Antibody Fv variants against the archaeal DNA-binding protein AMDU3_IPLC00004G0212

Target sequence: MTDDRELEEIKRKRLADLQNQAAANQAMQDREEIQRKAAEKERQDIVKRFVTPEAYERLTNVKLVRPELVENVENQIIMLAQSGRLNRLITDAEVKSLLARLSEKRETKIERR

Starting Fv, numbered sequentially along each chain: VH: EVQLEESGPELVRPGTSVKISCKASGYTFTDYDIGWVKQRPGHGFEWIGDIDPEDGGTTNNEKFRGKAILTADTSSSTAYMQLSSLTSEDSAVYFCARIDHSDQSLDYWGQGTSVTVSS VL: DIVLTQAAFSNPVTLGASASISCRSSKSSVDLFGDPLLYWYLQKPGQSPQLLIYQGSKRASGAPDRFSGSGSGTDFTLRISRVEAEDVGVYYCAQSDDSPYTFGGGTKLEIK

Here is the predicted structure of the unmutated complex.
Amino acid sequence: MTDDRELEEIKRKRLADLQNQAAANQAMQDREEIQRKAAEKERQDIVKRFVTPEAYERLTNVKLVRPELVENVENQIIMLAQSGRLNRLITDAEVKSLLARLSEKRETKIERR
Amino acid sequence: EVQLEESGPELVRPGTSVKISCKASGYTFTDYDIGWVKQRPGHGFEWIGDIDPEDGGTTNNEKFRGKAILTADTSSSTAYMQLSSLTSEDSAVYFCARIDHSDQSLDYWGQGTSVTVSS
Amino acid sequence: DIVLTQAAFSNPVTLGASASISCRSSKSSVDLFGDPLLYWYLQKPGQSPQLLIYQGSKRASGAPDRFSGSGSGTDFTLRISRVEAEDVGVYYCAQSDDSPYTFGGGTKLEIK
């Protein structure tokens, strides 16, 4: 009787500890997701301020397929903005140029005939 | 070999329309833009506009607003330019050219399409 | 619109000599990396144009190495070393700033 009751209390306490740990892990994951979304929104707000609407739409569409390439292009745009060299919006043609140049740098070169 | 083959010469009446084709071969059609350029004696070259075959987006010279409409058909690797409401001022040689996205150069040109507008 | 100014004729040259063709732009045009948005094209008699030089100084694929481009800002020069008979034609500078492409009036290469 006493051994059985002590064993059930130990099991009950272990279950409670595992449940508390799972809840803490979930809360941490939720907070990290909120922070990631806020940081991405801030990056997008900065990029959007320095490109034309057509250029921004292109970046959004390419991000669906090539997210790391678009991140590199966005870093270049932010760098140009911080250097003070931008006194106008980056055009769609200029975004195409950035995508083309950074894509060649990152992929195995395929010779066109 | 990269090639741009334009449609043949056109003799047309004033007030009509003409559609010029530019068939691309030797490269991936959607990787490059296609530009259109007008050449007349005494007027040099005038840029008309360009089209991105991937999404159909165009950039147009304001001087040619309402005159030229650019389209592309990816299934046939062909770009088109339609000229409307033709006048004698539209008599020219029209070139298509491939645009490199990275440097904006016109790196390959079609052979040119002669359009003559006569009454 | 950006205006590109060229003389209608080059200084006459003999075969094998060097020729220079100048282009002056109404505005300095550079891309996001500082490279000139300036090009040189050759139109030989009865032919379509061909790209010789892009970014002011870089030779296009297929352009003979005796063609070179130089200059910066608003002043650009195409140099042809050892001029050959096949170099006869009209040389155009062009630019592609964030406005429409514009072309110079062309310079006809004259051989004595």

All structures and binding changes described here were computed, and none was checked by experiment.

1. The first variant changed F to W at light-chain position 33 in CDR-L1, where the phenylalanine lay against target L98 and R101. Predicted binding was essentially unchanged, and the starting design remained the baseline. Tryptophan touched the same residues, while the salt bridge from light-chain D35 to target R101 was lost. The site appeared to accept either aromatic ring.

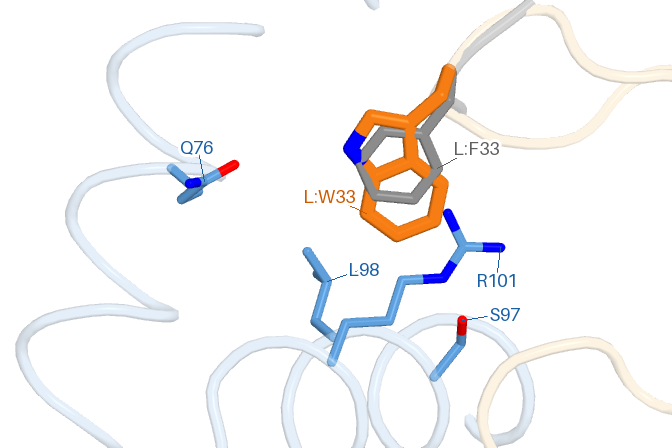
Light-chain F (gray) to W (orange) at position 33, with target Q76, S97, L98 and R101 in blue. The close-ups each come from a single predicted structure, whose polar contacts are dashed; only those that persist from model to model count as bonds in the text.

2. The edit was L to F at light-chain position 32 in CDR-L1, where leucine nestled among target L80, I90, E94 and L98. Predicted affinity decreased. The variant could not be placed reliably on the target, but a rigid, larger ring may have fitted this mostly hydrophobic patch poorly.

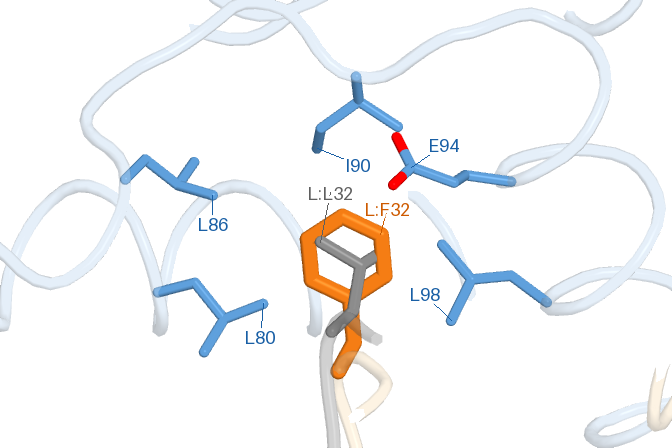
Light-chain L to F at position 32, with target L80, I90, E94 and L98.

3. This variant combined H to V at heavy-chain position 101 in CDR-H3 with Q to M at light-chain position 55 in CDR-L2. The histidine had rested against target K96, and the glutamine had grazed target R101. Predicted binding was greatly reduced. No dependable bound structure emerged, and the loss could not be assigned to either edit.

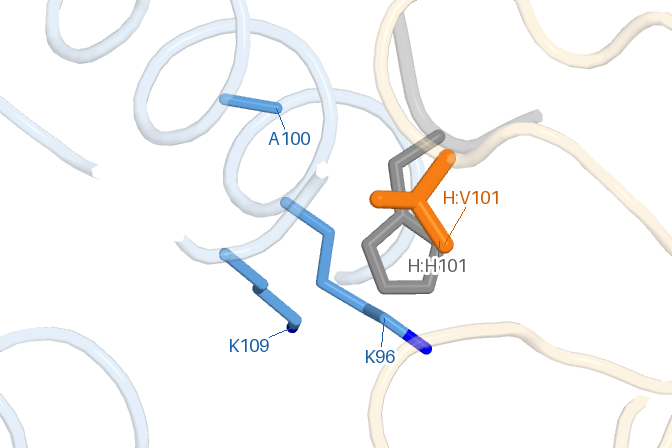
Heavy-chain H to V at position 101, with target K96, A100 and K109.

4. Heavy-chain position 52 in CDR-H2 went from D to L. The aspartate had formed salt bridges with target R58 and K96 and also lay against that lysine. Predicted affinity decreased sharply. The new contacts were uncertain, but leucine cannot pair with either positive charge, which probably explained the loss.

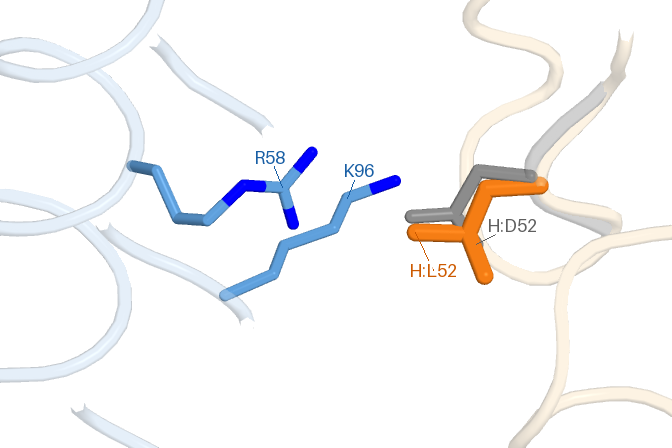
Heavy-chain D to L at position 52, overlaid on the baseline pose with target R58 and K96.

5. Two heavy-chain edits came together: Y to E at position 32 in CDR-H1 and H to W at position 101. The tyrosine had no consistent target contact, whereas the histidine touched target K96. A large reduction in predicted binding followed, with no trustworthy placement of the Fv. Both variants replacing heavy-chain H101 fared badly, suggesting that it mattered, although neither isolated it.

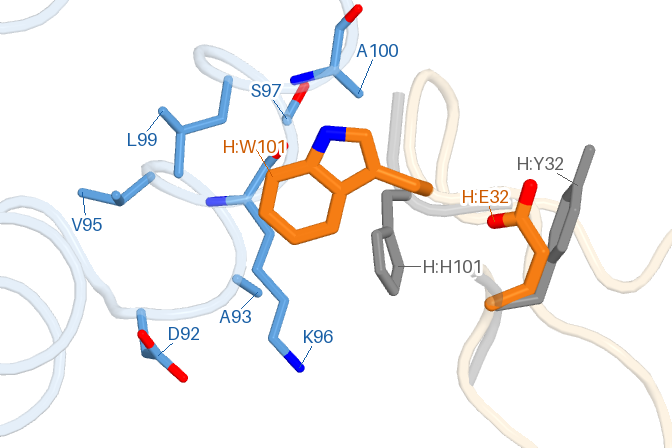
Heavy-chain Y to E at position 32 and H to W at position 101, overlaid on the baseline pose with target A93, K96, S97 and A100.

6. This variant paired G to R at heavy-chain position 57 in CDR-H2 with F to W at light-chain position 33. The glycine had no stable contact, and the phenylalanine touched target L98 and R101. Predicted binding improved, and both edits entered the baseline. Arginine formed salt bridges with target E57 and D92, lay against target E54 and hydrogen-bonded to its backbone, despite the nearby positive charge of target R58. Tryptophan added contact with target S97, while light-chain D35 again lost its salt bridge. Since tryptophan alone had been neutral, the gain probably came from arginine reaching the acidic residues.

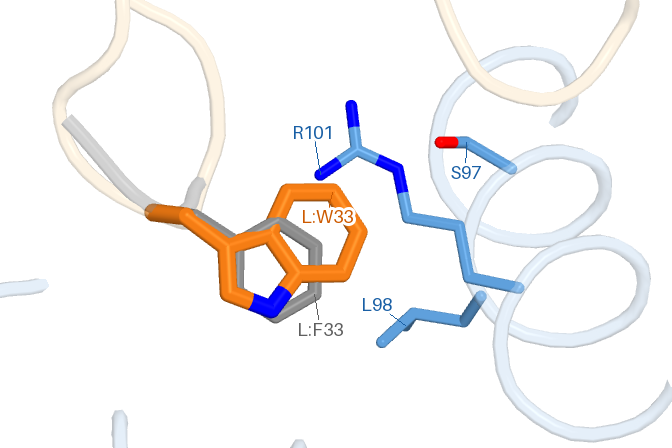
Light-chain F to W at position 33, with target S97, L98 and R101.

7. The edits were D to G at heavy-chain position 33 in CDR-H1 and D to N at light-chain position 98 in CDR-L3. The former aspartate had made a salt bridge with target K96, and the latter had touched target T91. Predicted affinity stayed about level, so neither edit was kept. Glycine made no lasting contact, and asparagine only brushed target R88 and T91. The lost bridge may have been dispensable because heavy-chain D52 also paired with target K96.

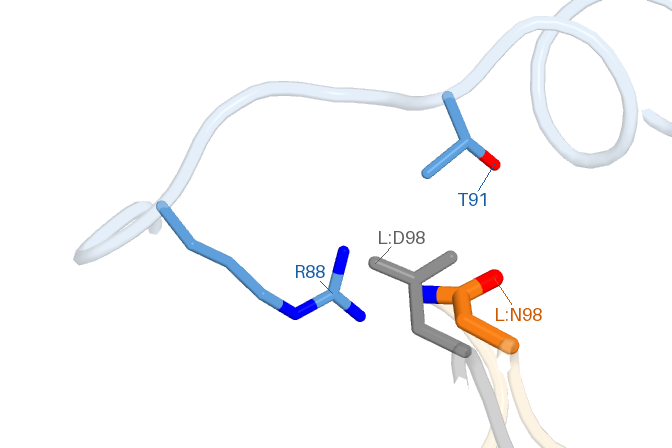
Light-chain D to N at position 98, with target R88 and T91.

8. Heavy-chain position 102 in CDR-H3 changed from S to W. Serine had made backbone hydrogen bonds with target S97 and R101. Predicted binding was about the same, and the baseline stood. Tryptophan kept those bonds and lay against target A100, R101 and R106. The Fv shifted, heavy-chain D100 and D103 gained salt bridges to target K109, and heavy-chain H101 gained a backbone hydrogen bond to target S97. Why these additions brought no benefit was unclear.

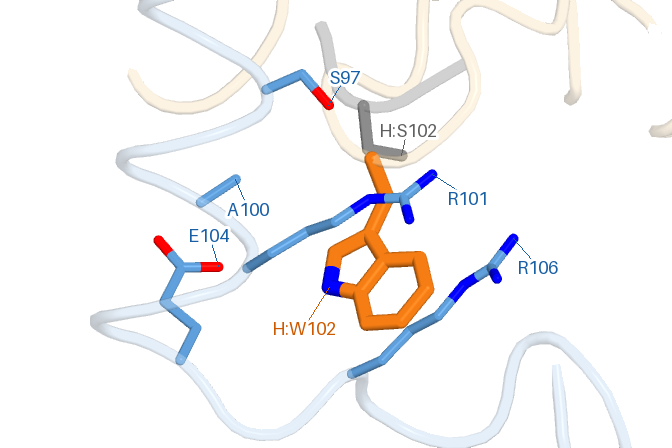
Heavy-chain S to W at position 102, with target S97, A100, R101 and R106.

9. The edit D to E at heavy-chain position 55 lengthened a CDR-H2 side chain that formed a salt bridge with target R58. Predicted affinity decreased greatly. The bridge nevertheless persisted, and heavy-chain H101 gained a backbone hydrogen bond to target S97. The contacts did not explain the loss, though the extra methylene may have strained the local geometry.

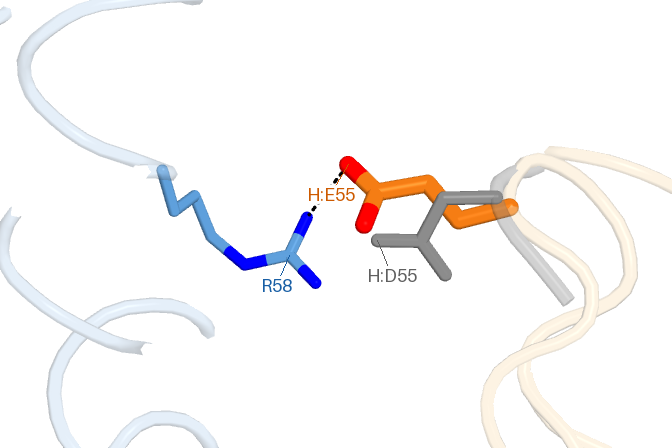
Heavy-chain D to E at position 55, with target R58.

10. Two light-chain edits were made in CDR-L1: L to I at position 32 and D to N at position 35. Leucine had touched target L80, I90, E94 and L98, while aspartate had only skimmed target R101. The pair reduced predicted binding. In a shifted pose, isoleucine missed target I90, asparagine had no regular contact, and light-chain W33 left target S97. Isoleucine's branching may have suited the patch less well, but the edits were not separated.

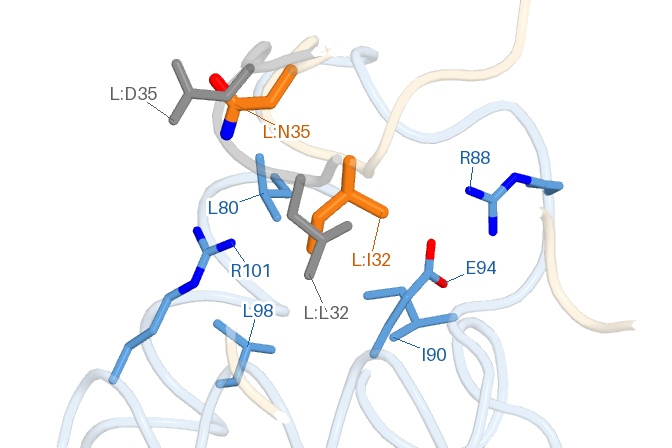
Light-chain L to I at position 32 and D to N at position 35, with target L80, I90, E94, L98 and R101.

11. This variant changed Q to D at heavy-chain position 104 in CDR-H3, where glutamine lightly touched target A93 and S97. Predicted affinity decreased. Aspartate made no persistent contact, and light-chain W33 lost its contact with target S97. A new backbone hydrogen bond from heavy-chain H101 to target S97 and a restored bridge from light-chain D35 to target R101 apparently did not compensate. The longer, neutral side chain may have suited this helix surface better.

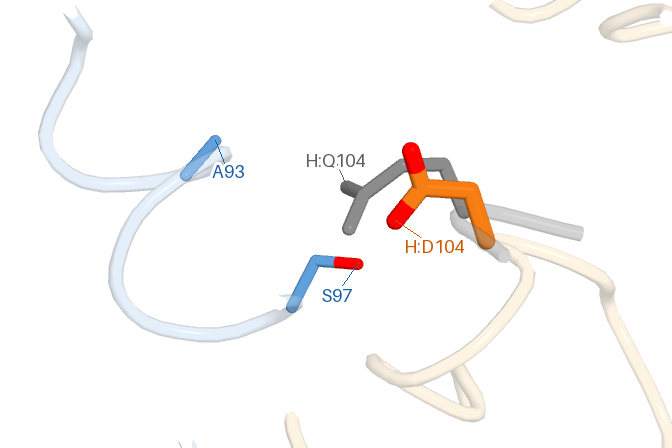
Heavy-chain Q to D at position 104, with target A93 and S97.

12. Light-chain position 32 went from L to N, replacing the leucine that contacted target L80, I90, E94 and L98. Predicted binding was strongly reduced. Asparagine hydrogen-bonded to target E94 and touched target L86 as the Fv moved. New contacts formed elsewhere, but target R101 lost its bonds to heavy-chain S102 and light-chain D31. A small polar group seemed unable to replace leucine as a hydrophobic anchor.

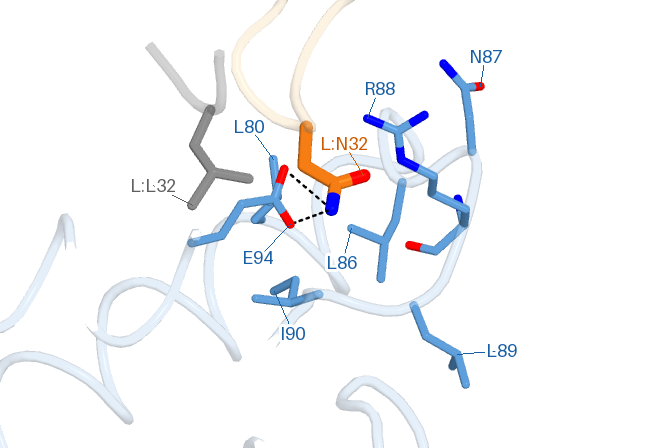
Light-chain L to N at position 32, with target L80, L86, I90 and E94.

13. The edit was S to A at heavy-chain position 102, whose serine made backbone hydrogen bonds with target S97 and R101. Predicted affinity increased, and this variant became the baseline. Both bonds survived without the hydroxyl, as they had with tryptophan. No new contact explained the gain, but alanine may have avoided the cost of desolvating a polar group without adding bulk.

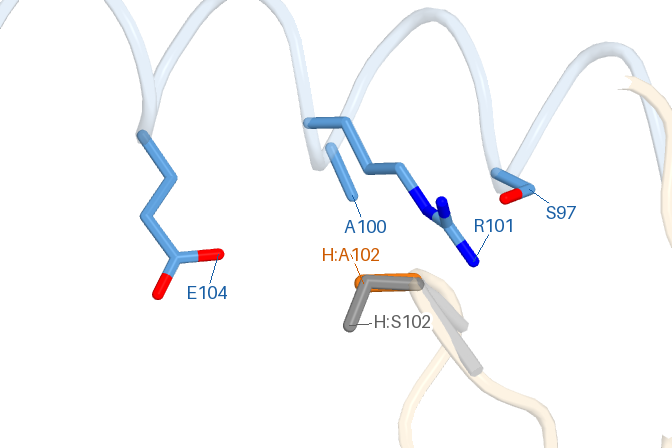
Heavy-chain S to A at position 102, with target S97, A100, R101 and E104.

14. Heavy-chain position 103 in CDR-H3 changed from D to K. The aspartate had made only marginal contact with target R101. Predicted binding was reduced. Lysine found no stable partner, and target S97 traded contacts with heavy-chain A102 and light-chain W33 for ones with heavy-chain H101 and Q104. Although light-chain D35 regained its salt bridge, a positive charge near target R101 was probably unfavorable.

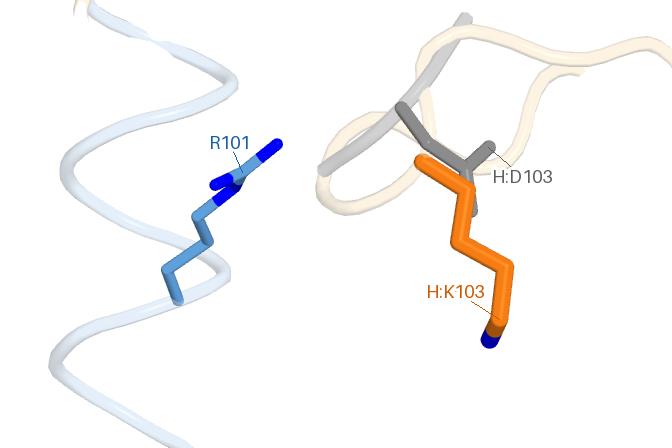
Heavy-chain D to K at position 103, with target R101.

15. This variant combined D to W at heavy-chain position 55 with W to R at light-chain position 33. The aspartate had paired with target R58, and the tryptophan had covered target S97, L98 and R101. Together the edits decreased predicted affinity. Heavy-chain W55 lay against target E57, R58 and N61 without a salt bridge, while light-chain R33 touched only the like-charged target R101, which regained its bridge to light-chain D35. Either edit could have caused the loss.

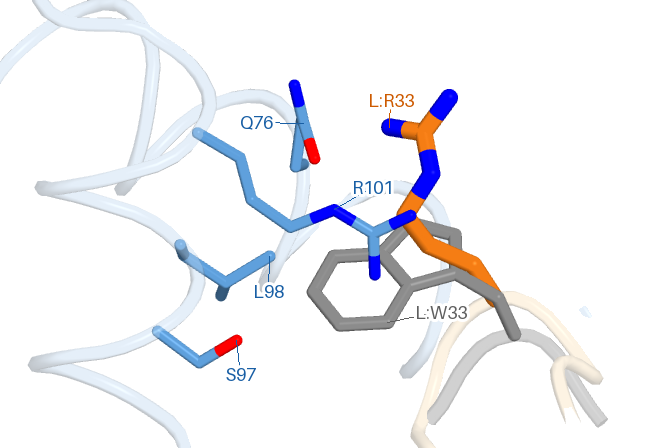
Light-chain W to R at position 33, with target S97, L98 and R101.

16. The edit was P to L at light-chain position 100 in CDR-L3, where proline had no sustained target contact. Predicted binding improved, and the edit was carried into the baseline. Leucine had no sustained contact either, so the interface offered no direct explanation. Removing proline's backbone constraint may have let the loop settle differently.

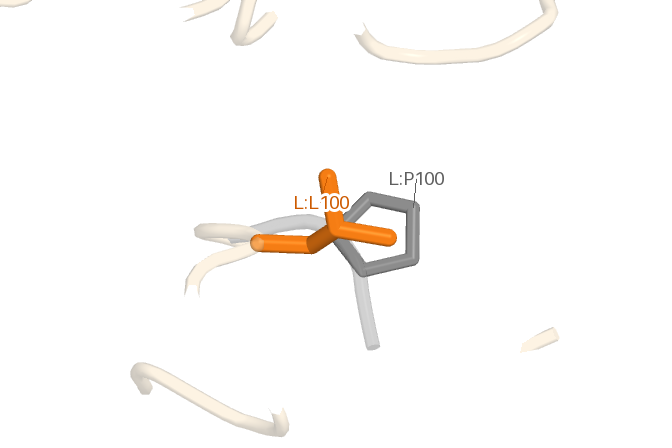
Light-chain P to L at position 100, with no target residue near enough to show.

Variant 16 was the best overall, with a confidently modelled interface and greatly improved predicted binding over the start. It carried G to R at heavy-chain position 57, S to A at heavy-chain position 102, F to W at light-chain position 33 and P to L at light-chain position 100.

Final Fv: VH: EVQLEESGPELVRPGTSVKISCKASGYTFTDYDIGWVKQRPGHGFEWIGDIDPEDGRTTNNEKFRGKAILTADTSSSTAYMQLSSLTSEDSAVYFCARIDHADQSLDYWGQGTSVTVSS VL: DIVLTQAAFSNPVTLGASASISCRSSKSSVDLWGDPLLYWYLQKPGQSPQLLIYQGSKRASGAPDRFSGSGSGTDFTLRISRVEAEDVGVYYCAQSDDSLYTFGGGTKLEIK

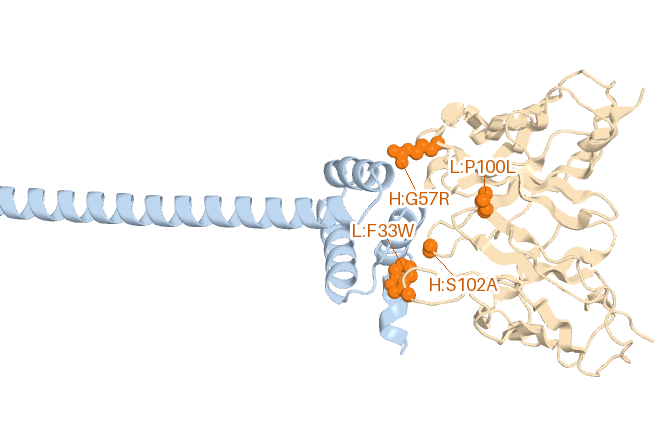
The final complex, with the target pale blue, the binder pale orange and side chains that differ from the start as orange spheres.

Overall, the predictions favored matched charges against the target's helices together with a well-fitted hydrophobic anchor. In CDR-H2, this meant aspartate at heavy-chain position 52 for target R58 and K96, aspartate rather than glutamate at heavy-chain position 55 for target R58, and arginine at heavy-chain position 57 for target E54, E57 and D92. In CDR-L1, it meant light-chain L32 against target L80, I90 and L98, with an aromatic F or W at light-chain position 33. Light-chain D31 paired with target R101 but was never varied.

In CDR-H3, the predictions favored a small alanine at heavy-chain position 102 and, less certainly, keeping heavy-chain H101 against target K96. Leucine at light-chain position 100 seemed to help indirectly. The predictions argued against a hydrophobic replacement for heavy-chain D52, aromatic or polar replacements for light-chain L32, lysine at heavy-chain position 103 and aspartate at heavy-chain position 104. Extra contacts alone did not reliably increase predicted affinity.